The binder covered a surface of the esterase YqiA where a largely hydrophobic patch, formed by a helix and a neighbouring strand, adjoins more polar loops and a second helix. All structures and binding effects here were predicted by computation, and none was measured.

Target sequence: MQKILLSLHGYHSSPGSLKARLMSSYLAEHFPEISFLCPQLPCQPEKMWTLIESVFEQYKGAEIAVMGSSLGGYLAANASEQYGVKVVLINPAVLPYCLLQQYTGMQTHPYTQESYRIDENYLQQLRKLAVKELSDRQKYWVLLQKKDEVLNYQEAFDKFQGCKITCEEGGDHSFIGFERFLPDIIKFLF

Starting binder, a 63-residue minibinder: MWRKILLVNFKLARRAGMKRFQILFPIPKYARQVKKEFPGAEIDKKEDRVVKLDVEDVEKKLK

Co-folded model of the target and the binder:
Amino acid sequence: MQKILLSLHGYHSSPGSLKARLMSSYLAEHFPEISFLCPQLPCQPEKMWTLIESVFEQYKGAEIAVMGSSLGGYLAANASEQYGVKVVLINPAVLPYCLLQQYTGMQTHPYTQESYRIDENYLQQLRKLAVKELSDRQKYWVLLQKKDEVLNYQEAFDKFQGCKITCEEGGDHSFIGFERFLPDIIKFLF
Amino acid sequence: MWRKILLVNFKLARRAGMKRFQILFPIPKYARQVKKEFPGAEIDKKEDRVVKLDVEDVEKKLK
């Protein structure tokens, strides 16, 4: 059975993020049988979700697990609910439509250079992907650092009560020292 | 091997309506092979396993 780890990067990020690079190297060395897939997410939330659906369609029958950071964590939670897969969420967003509402207007993606608009339609696309209820808390491992300067860690802590949670004092939004968790993440997901 | 990785990422990007996308390859050799095949591709200056591509350039090659 083919094993795939789908990695979902955050807002205005890319497949070249530190966490993706660390996991790619770790899997290449220790678990070459696990395929690492970290696609570039498009700017519109509806299109982000179309891309995720395409992964599950293309790899139907494979053992797919997901990890997601920040906005990618928000999307990974929806993937768990829609496809019943195990997920690891790193400093995940819970209410990204509330945070991004303050940035309404024209945006330029720093890696693809795509121009796009955050407007009410954008925010509604994002709301549509929200997980309302968790169907299987055993599928989730949530990694949080309390000094996350972008997101209020308490929002994820409260939403994912009953799941496996690692909640460290200190840290930041990037999740300082992520490499410490690489072996345990793979053990949890596969 | 690098062609399979390219095709997977390209098809995902195209279906999502993207014009540009990036691929993280497992080794720098694959990124260099993509650059040879697609001269318009850009290898990232800080991470030589990352390649930036235009969907249109890949589409033209597959014609």

## Trial 1

The binder substitutions were leucine 12 to isoleucine, glutamine 22 to tyrosine and valine 55 to proline. Leu12, in the first helix, had packed against target Leu37, Leu51, Ser54 and Val55, and Gln22, in the first strand, against Pro15 and Tyr111. Binder Val55 had no lasting contact.

The variant ranked far lower than the start, with no reliable pose. Proline may have disrupted the third helix, though either interface change could have contributed.

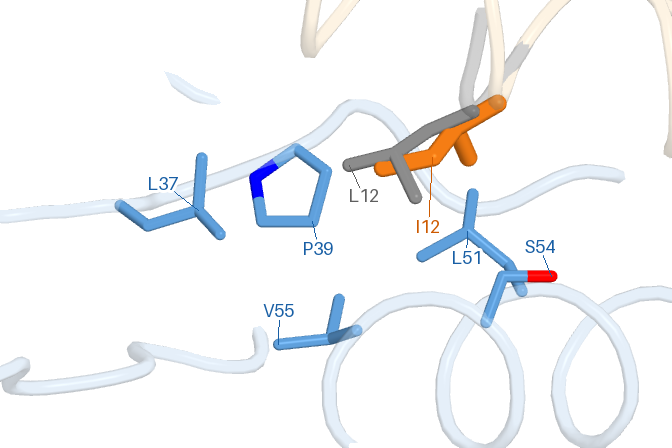
Leucine 12 to isoleucine, overlaid on the earlier pose near target Leu37, Leu51 and Val55, with the old side chain gray, the new orange and target residues blue. Here and below, any dashes link polar atoms that lie close in one sampled model; only those that persist from model to model count as bonds in the text.

## Trial 2

Valine 8 went to isoleucine, phenylalanine 21 to glutamine and phenylalanine 25 to asparagine. Val8 had rested on target Tyr59, while the phenylalanines grazed Gln40 and Ser24, respectively.

This design badly underperformed the start in silico and could not be placed confidently. Such light contacts hardly explain that; the aromatic rings perhaps supported the binder's fold.

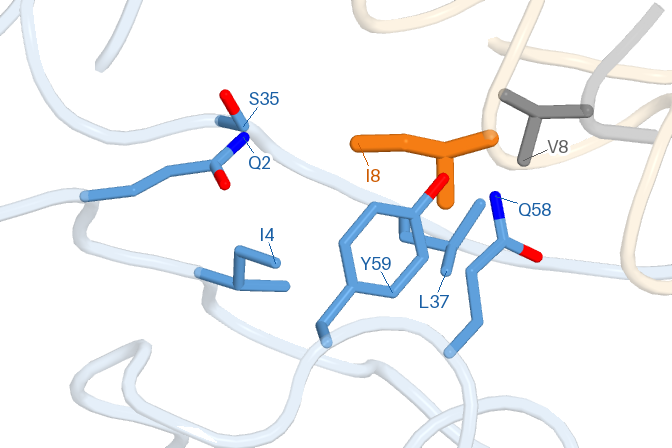
Valine 8 to isoleucine near target Leu37, Gln58 and Tyr59.

## Trial 3

This trial changed asparagine 9 to leucine, glutamine 22 to asparagine and glutamate 47 to arginine. Asn9 had brushed target Leu37, Cys38 and Pro39, Gln22 lay against Pro15 and Tyr111, and Glu47 formed a salt bridge with Arg21.

The combination ranked higher and became the current lead. Leu9 packed on target Leu37 and Pro39, plausibly a better match for their nonpolar surface. The shorter Asn22 hydrogen-bonded to Gln40 and the Tyr111 backbone. Binder Arg47 bonded to the target's Gly16 backbone, despite sitting near the like-charged Arg21. No substitution could be credited alone.

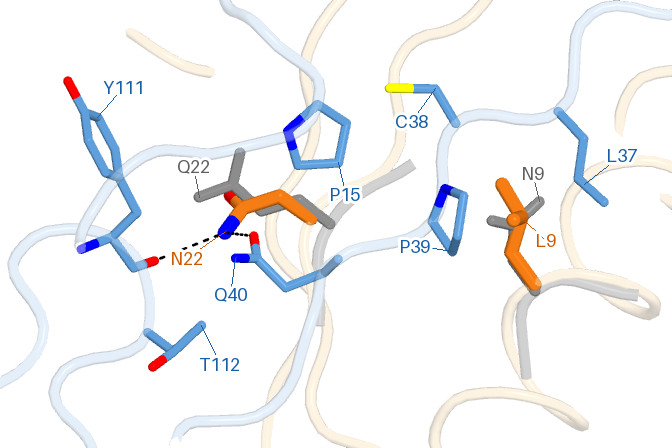
Glutamine 22 to asparagine and asparagine 9 to leucine, with target Leu37, Pro39, Gln40 and Tyr111.

## Trial 4

Arginine 15 became leucine and asparagine 22 became histidine. Arg15 had a hydrogen bond to target Ser54 and a salt bridge to Glu57, while Asn22 bonded to Gln40 and Tyr111.

The pair was expected to reduce affinity sharply. Leu15 only packed on Ser54, and His22 kept the Gln40 bond but lost the one to Tyr111. Binder Met18 also left target Leu41, suggesting that the bulkier ring shifted its neighbours.

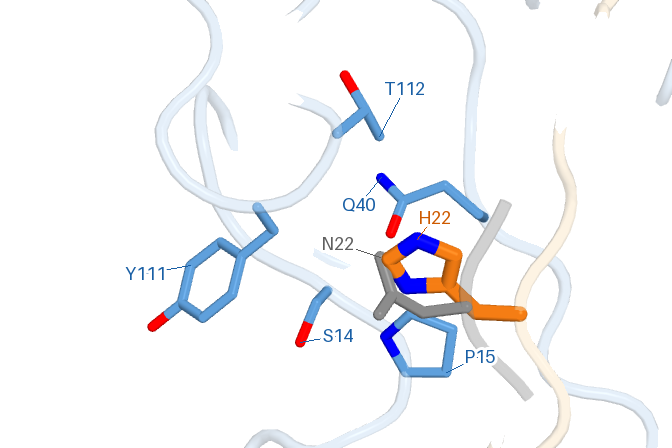
Asparagine 22 to histidine among target Pro15, Gln40 and Tyr111.

## Trial 5

Arginine 20 was changed to lysine and lysine 45 to proline. Arg20 had hydrogen-bonded to the backbone of target Thr112; Lys45 lay in a loop without a steady partner.

The variant outperformed the current lead in silico and replaced it. Lys20 simply packed on Thr112, and Pro45 stayed clear of the target. The contacts do not account for the gain, although proline may have stiffened the loop.

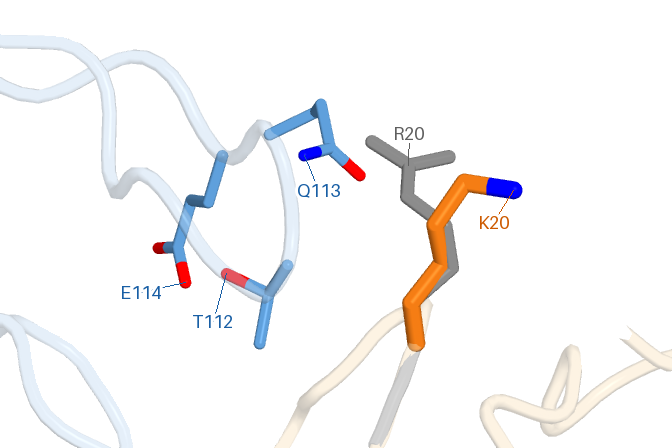
Arginine 20 to lysine beside target Thr112, Gln113 and Glu114.

## Trial 6

The substitutions were asparagine 22 to leucine, arginine 47 to glutamate and glutamate 59 to leucine. Asn22 had bonded to target Gln40 and Tyr111, and Arg47 to Gly16; Glu59 made no regular contact.

The design ranked far lower, and its binding mode was uncertain. Leucine cannot supply asparagine's side-chain hydrogen bonds, a possible cause. Reverting to glutamate offered target Arg21 an opposite charge but did not rescue the set.

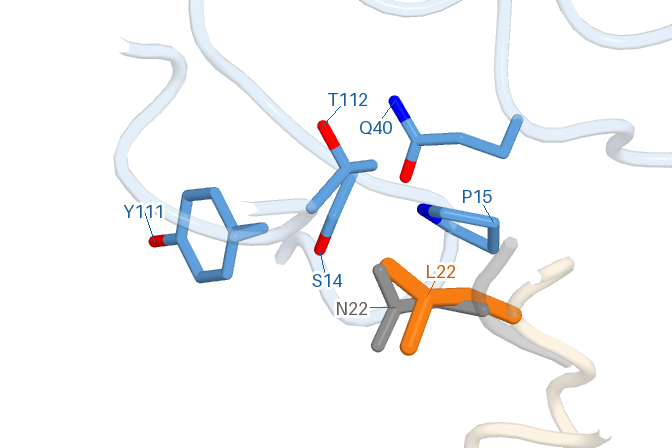
Asparagine 22 to leucine near target Pro15, Gln40 and Tyr111.

## Trial 7

Alanine 16 went to glutamate, methionine 18 to tryptophan, arginine 47 to tyrosine and lysine 52 to histidine. On the target, Ala16 had touched Leu51, and Met18 had lain along Gln40, Leu41 and Pro42. Arg47 bonded to Gly16, and Lys52 to Gln113.

A large drop in affinity was predicted, and no dependable pose emerged. A charge against Leu51 or a bulky ring at position 18 may have fitted poorly.

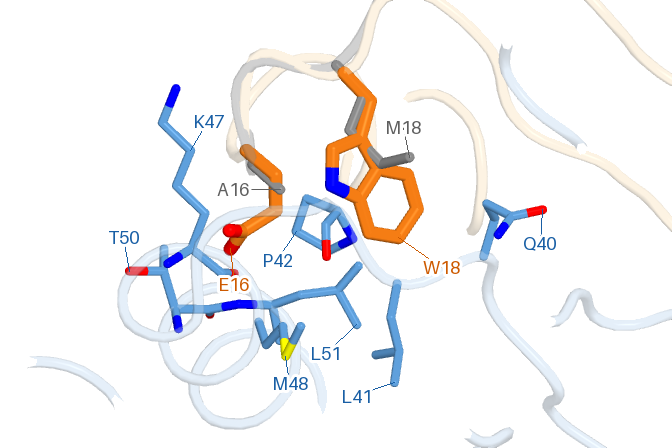
Methionine 18 to tryptophan and alanine 16 to glutamate, overlaid on the earlier pose near target Gln40, Pro42 and Leu51.

## Trial 8

Leucine 9 to asparagine was paired with asparagine 22 to tyrosine. Leu9 had covered target Leu37 and Pro39, while Asn22 bonded to Gln40 and Tyr111.

The result fell far below the current lead in the ranking. Asn9 scarcely reached Leu37, and Tyr22 leaned on Gln40 and Thr112 without hydrogen bonds. Binder Met18 lost target Leu41 and Pro42, so weaker nonpolar packing and crowding were both plausible causes.

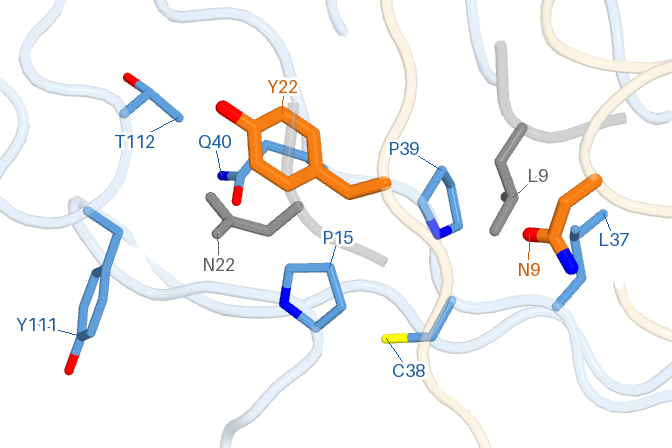
Asparagine 22 to tyrosine and leucine 9 to asparagine, with target Leu37, Pro39, Gln40 and Thr112.

## Trial 9

Lysine 20 became methionine and asparagine 22 became lysine. Lys20 had rested on target Thr112, and Asn22 had sat against Pro15, bonded to Gln40 and Tyr111.

In silico, this variant underperformed by a wide margin and lacked a convincing placement. A long, charged lysine may not have suited asparagine's site, though Met20 was not tested separately.

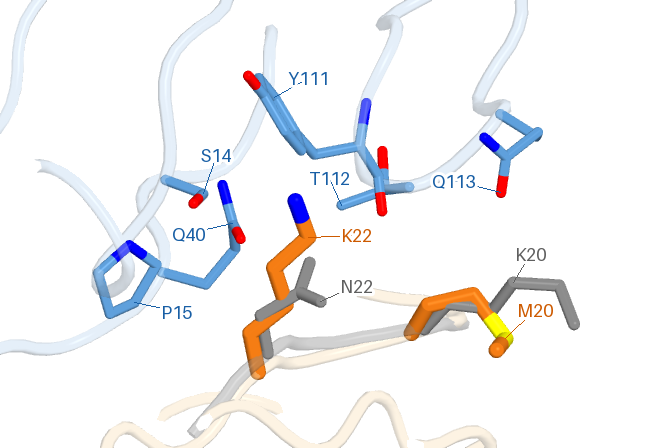
Asparagine 22 to lysine and lysine 20 to methionine, overlaid on the earlier pose near target Gln40, Tyr111 and Thr112.

## Trial 10

This trial combined leucine 24 to arginine with arginine 47 to glutamate. Leu24 had packed against target Pro15, Ala20 and Arg21, and Arg47 had bonded to Gly16.

The substitutions were expected to reduce affinity greatly, and the pose was unresolved. Arginine at position 24 probably put positive charge into a nonpolar contact beside target Arg21.

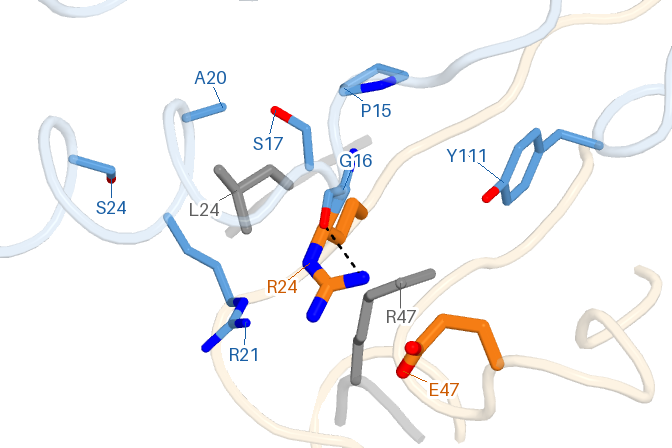
Leucine 24 to arginine and arginine 47 to glutamate, with target Pro15, Gly16, Ala20 and Arg21.

## Trial 11

Alanine 16 and methionine 18 both went to tyrosine. Ala16 had contacted target Leu51, and Met18 the stretch from Gln40 to Pro42.

The design ranked much lower, without a trustworthy docked structure. The neighbouring rings likely needed more room than this surface offered.

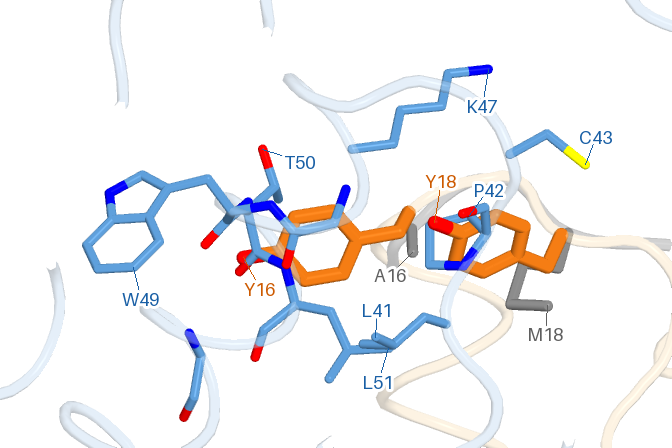
Methionine 18 and alanine 16 to tyrosine, overlaid on the earlier pose near target Leu41, Pro42 and Leu51.

## Trial 12

The changes were valine 8 to leucine, alanine 16 to proline and leucine 24 to glycine. Val8 had skimmed target Leu37, Gln58 and Tyr59, Ala16 touched Leu51, and Leu24 covered Pro15, Ala20 and Arg21.

The current lead far outperformed this variant in silico, and the variant found no clear pose. Proline may have distorted the first helix, while glycine left no side chain to pack at position 24.

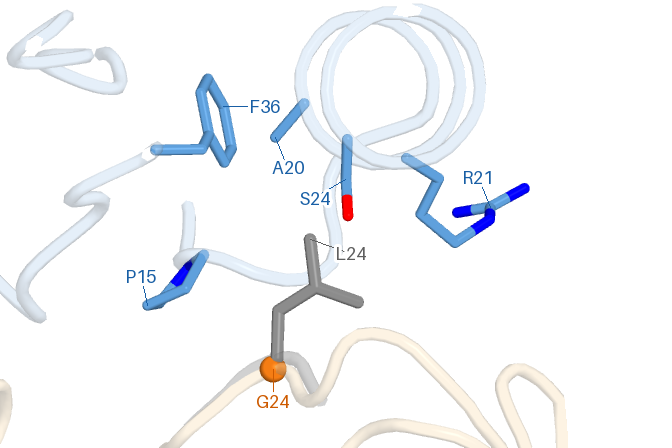
Leucine 24 to glycine, overlaid on the earlier pose near target Pro15, Ala20 and Arg21.

## Trial 13

Methionine 18 became leucine and asparagine 22 became aspartate. Met18 had spanned target Gln40 to Pro42, and Asn22 had bonded to Gln40 and Tyr111.

The ranking was essentially unchanged, and the current lead was kept. Leu18 retained Gln40 and Pro42, while Asp22 packed on target Ser14 and Pro15 without the hydrogen bonds. This suggested that a small, polar side chain mattered more at position 22 than those particular bonds.

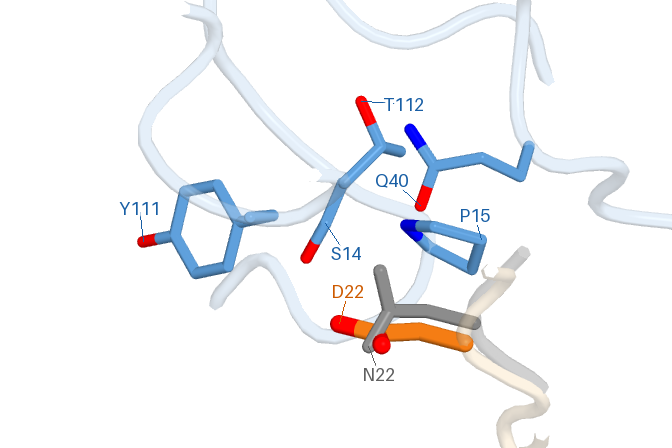
Asparagine 22 to aspartate beside target Ser14, Pro15 and Gln40.

## Trial 14

Leucine 12 went to methionine and lysine 52 to serine. Leu12 had sat among target Leu37, Leu51, Ser54 and Val55, and Lys52 had bonded to Gln113.

This pair ranked lower. Met12 traded Leu37 for Pro39, Ser52 had no stable partner, and binder Leu9 also lost Leu37. Flexible methionine may have seated the helix less well than leucine.

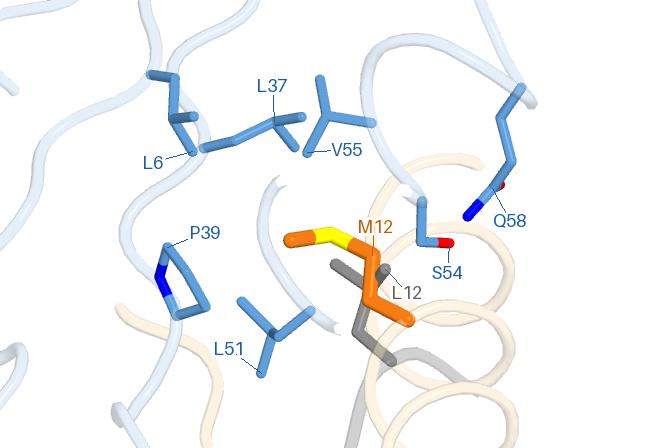
Leucine 12 to methionine among target Leu37, Pro39, Leu51 and Val55.

## Trial 15

The substitutions were lysine 11 to arginine, arginine 15 to lysine, alanine 16 to valine and lysine 52 to leucine. Lys11 had no steady contact. Arg15 had engaged target Ser54 and Glu57, Ala16 touched Leu51, and Lys52 bonded to Gln113.

The set was expected to enhance affinity and became the current lead. Val16 reached target Pro42, Lys47 and Thr50 as well as Leu51, probably filling space that alanine left open, though its effect was not isolated. Lys15 only packed on Ser54, Leu52 grazed Tyr111 and Thr112, and Arg11 stayed off the target. The bonds to Glu57 and Gln113 thus appeared dispensable.

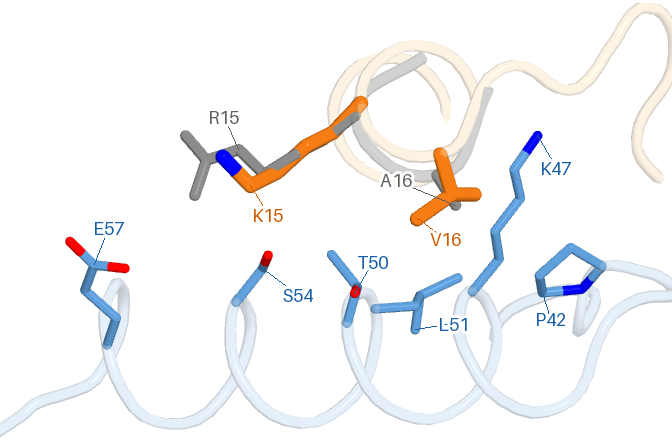
Alanine 16 to valine and arginine 15 to lysine, with target Pro42, Thr50, Leu51 and Ser54.

## The resulting design

The best design was that of trial 15, which also carried the substitutions from trials 3 and 5. It ranked far higher than the start, with a confidently predicted interface.

Final sequence: MWRKILLVLFRLARKVGMKKFNILFPIPKYARQVKKEFPGAEIDPKRDRVVLLDVEDVEKKLK

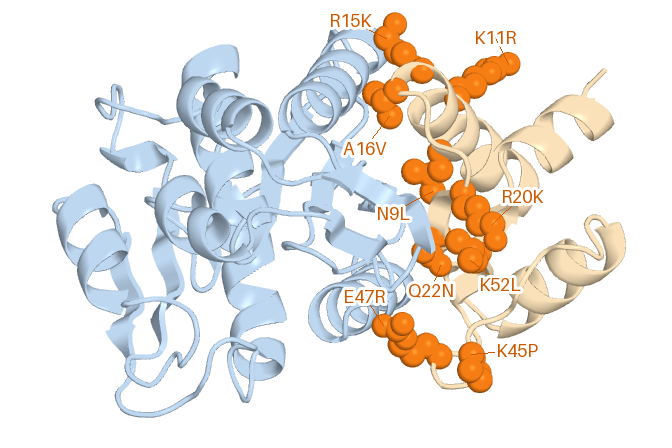
The final complex, with the target pale blue, the binder pale orange and side chains that differ from the start as orange spheres.

The predictions favored medium-sized aliphatic side chains on the hydrophobic patch: binder Leu9 on target Leu37 and Pro39, Leu12 on Leu51 and Val55, and Val16 between Pro42 and Leu51. Methionine or leucine at binder position 18 covered target Gln40 and Pro42, and Leu24 covered Pro15 and Ala20. Position 22 favored a small polar residue, with asparagine bonding to target Gln40 and Tyr111. Binder Arg47 and Arg49 supplied hydrogen bonds around target Gly16 and Ser25, respectively, despite the nearby Arg21.

The predictions disfavored aromatic rings at binder positions 16, 18 and 22, leucine or lysine at 22, charge at 16 or 24, glycine at 24 and proline in helices. Each of these came with other substitutions, so the individual penalties remained inferences.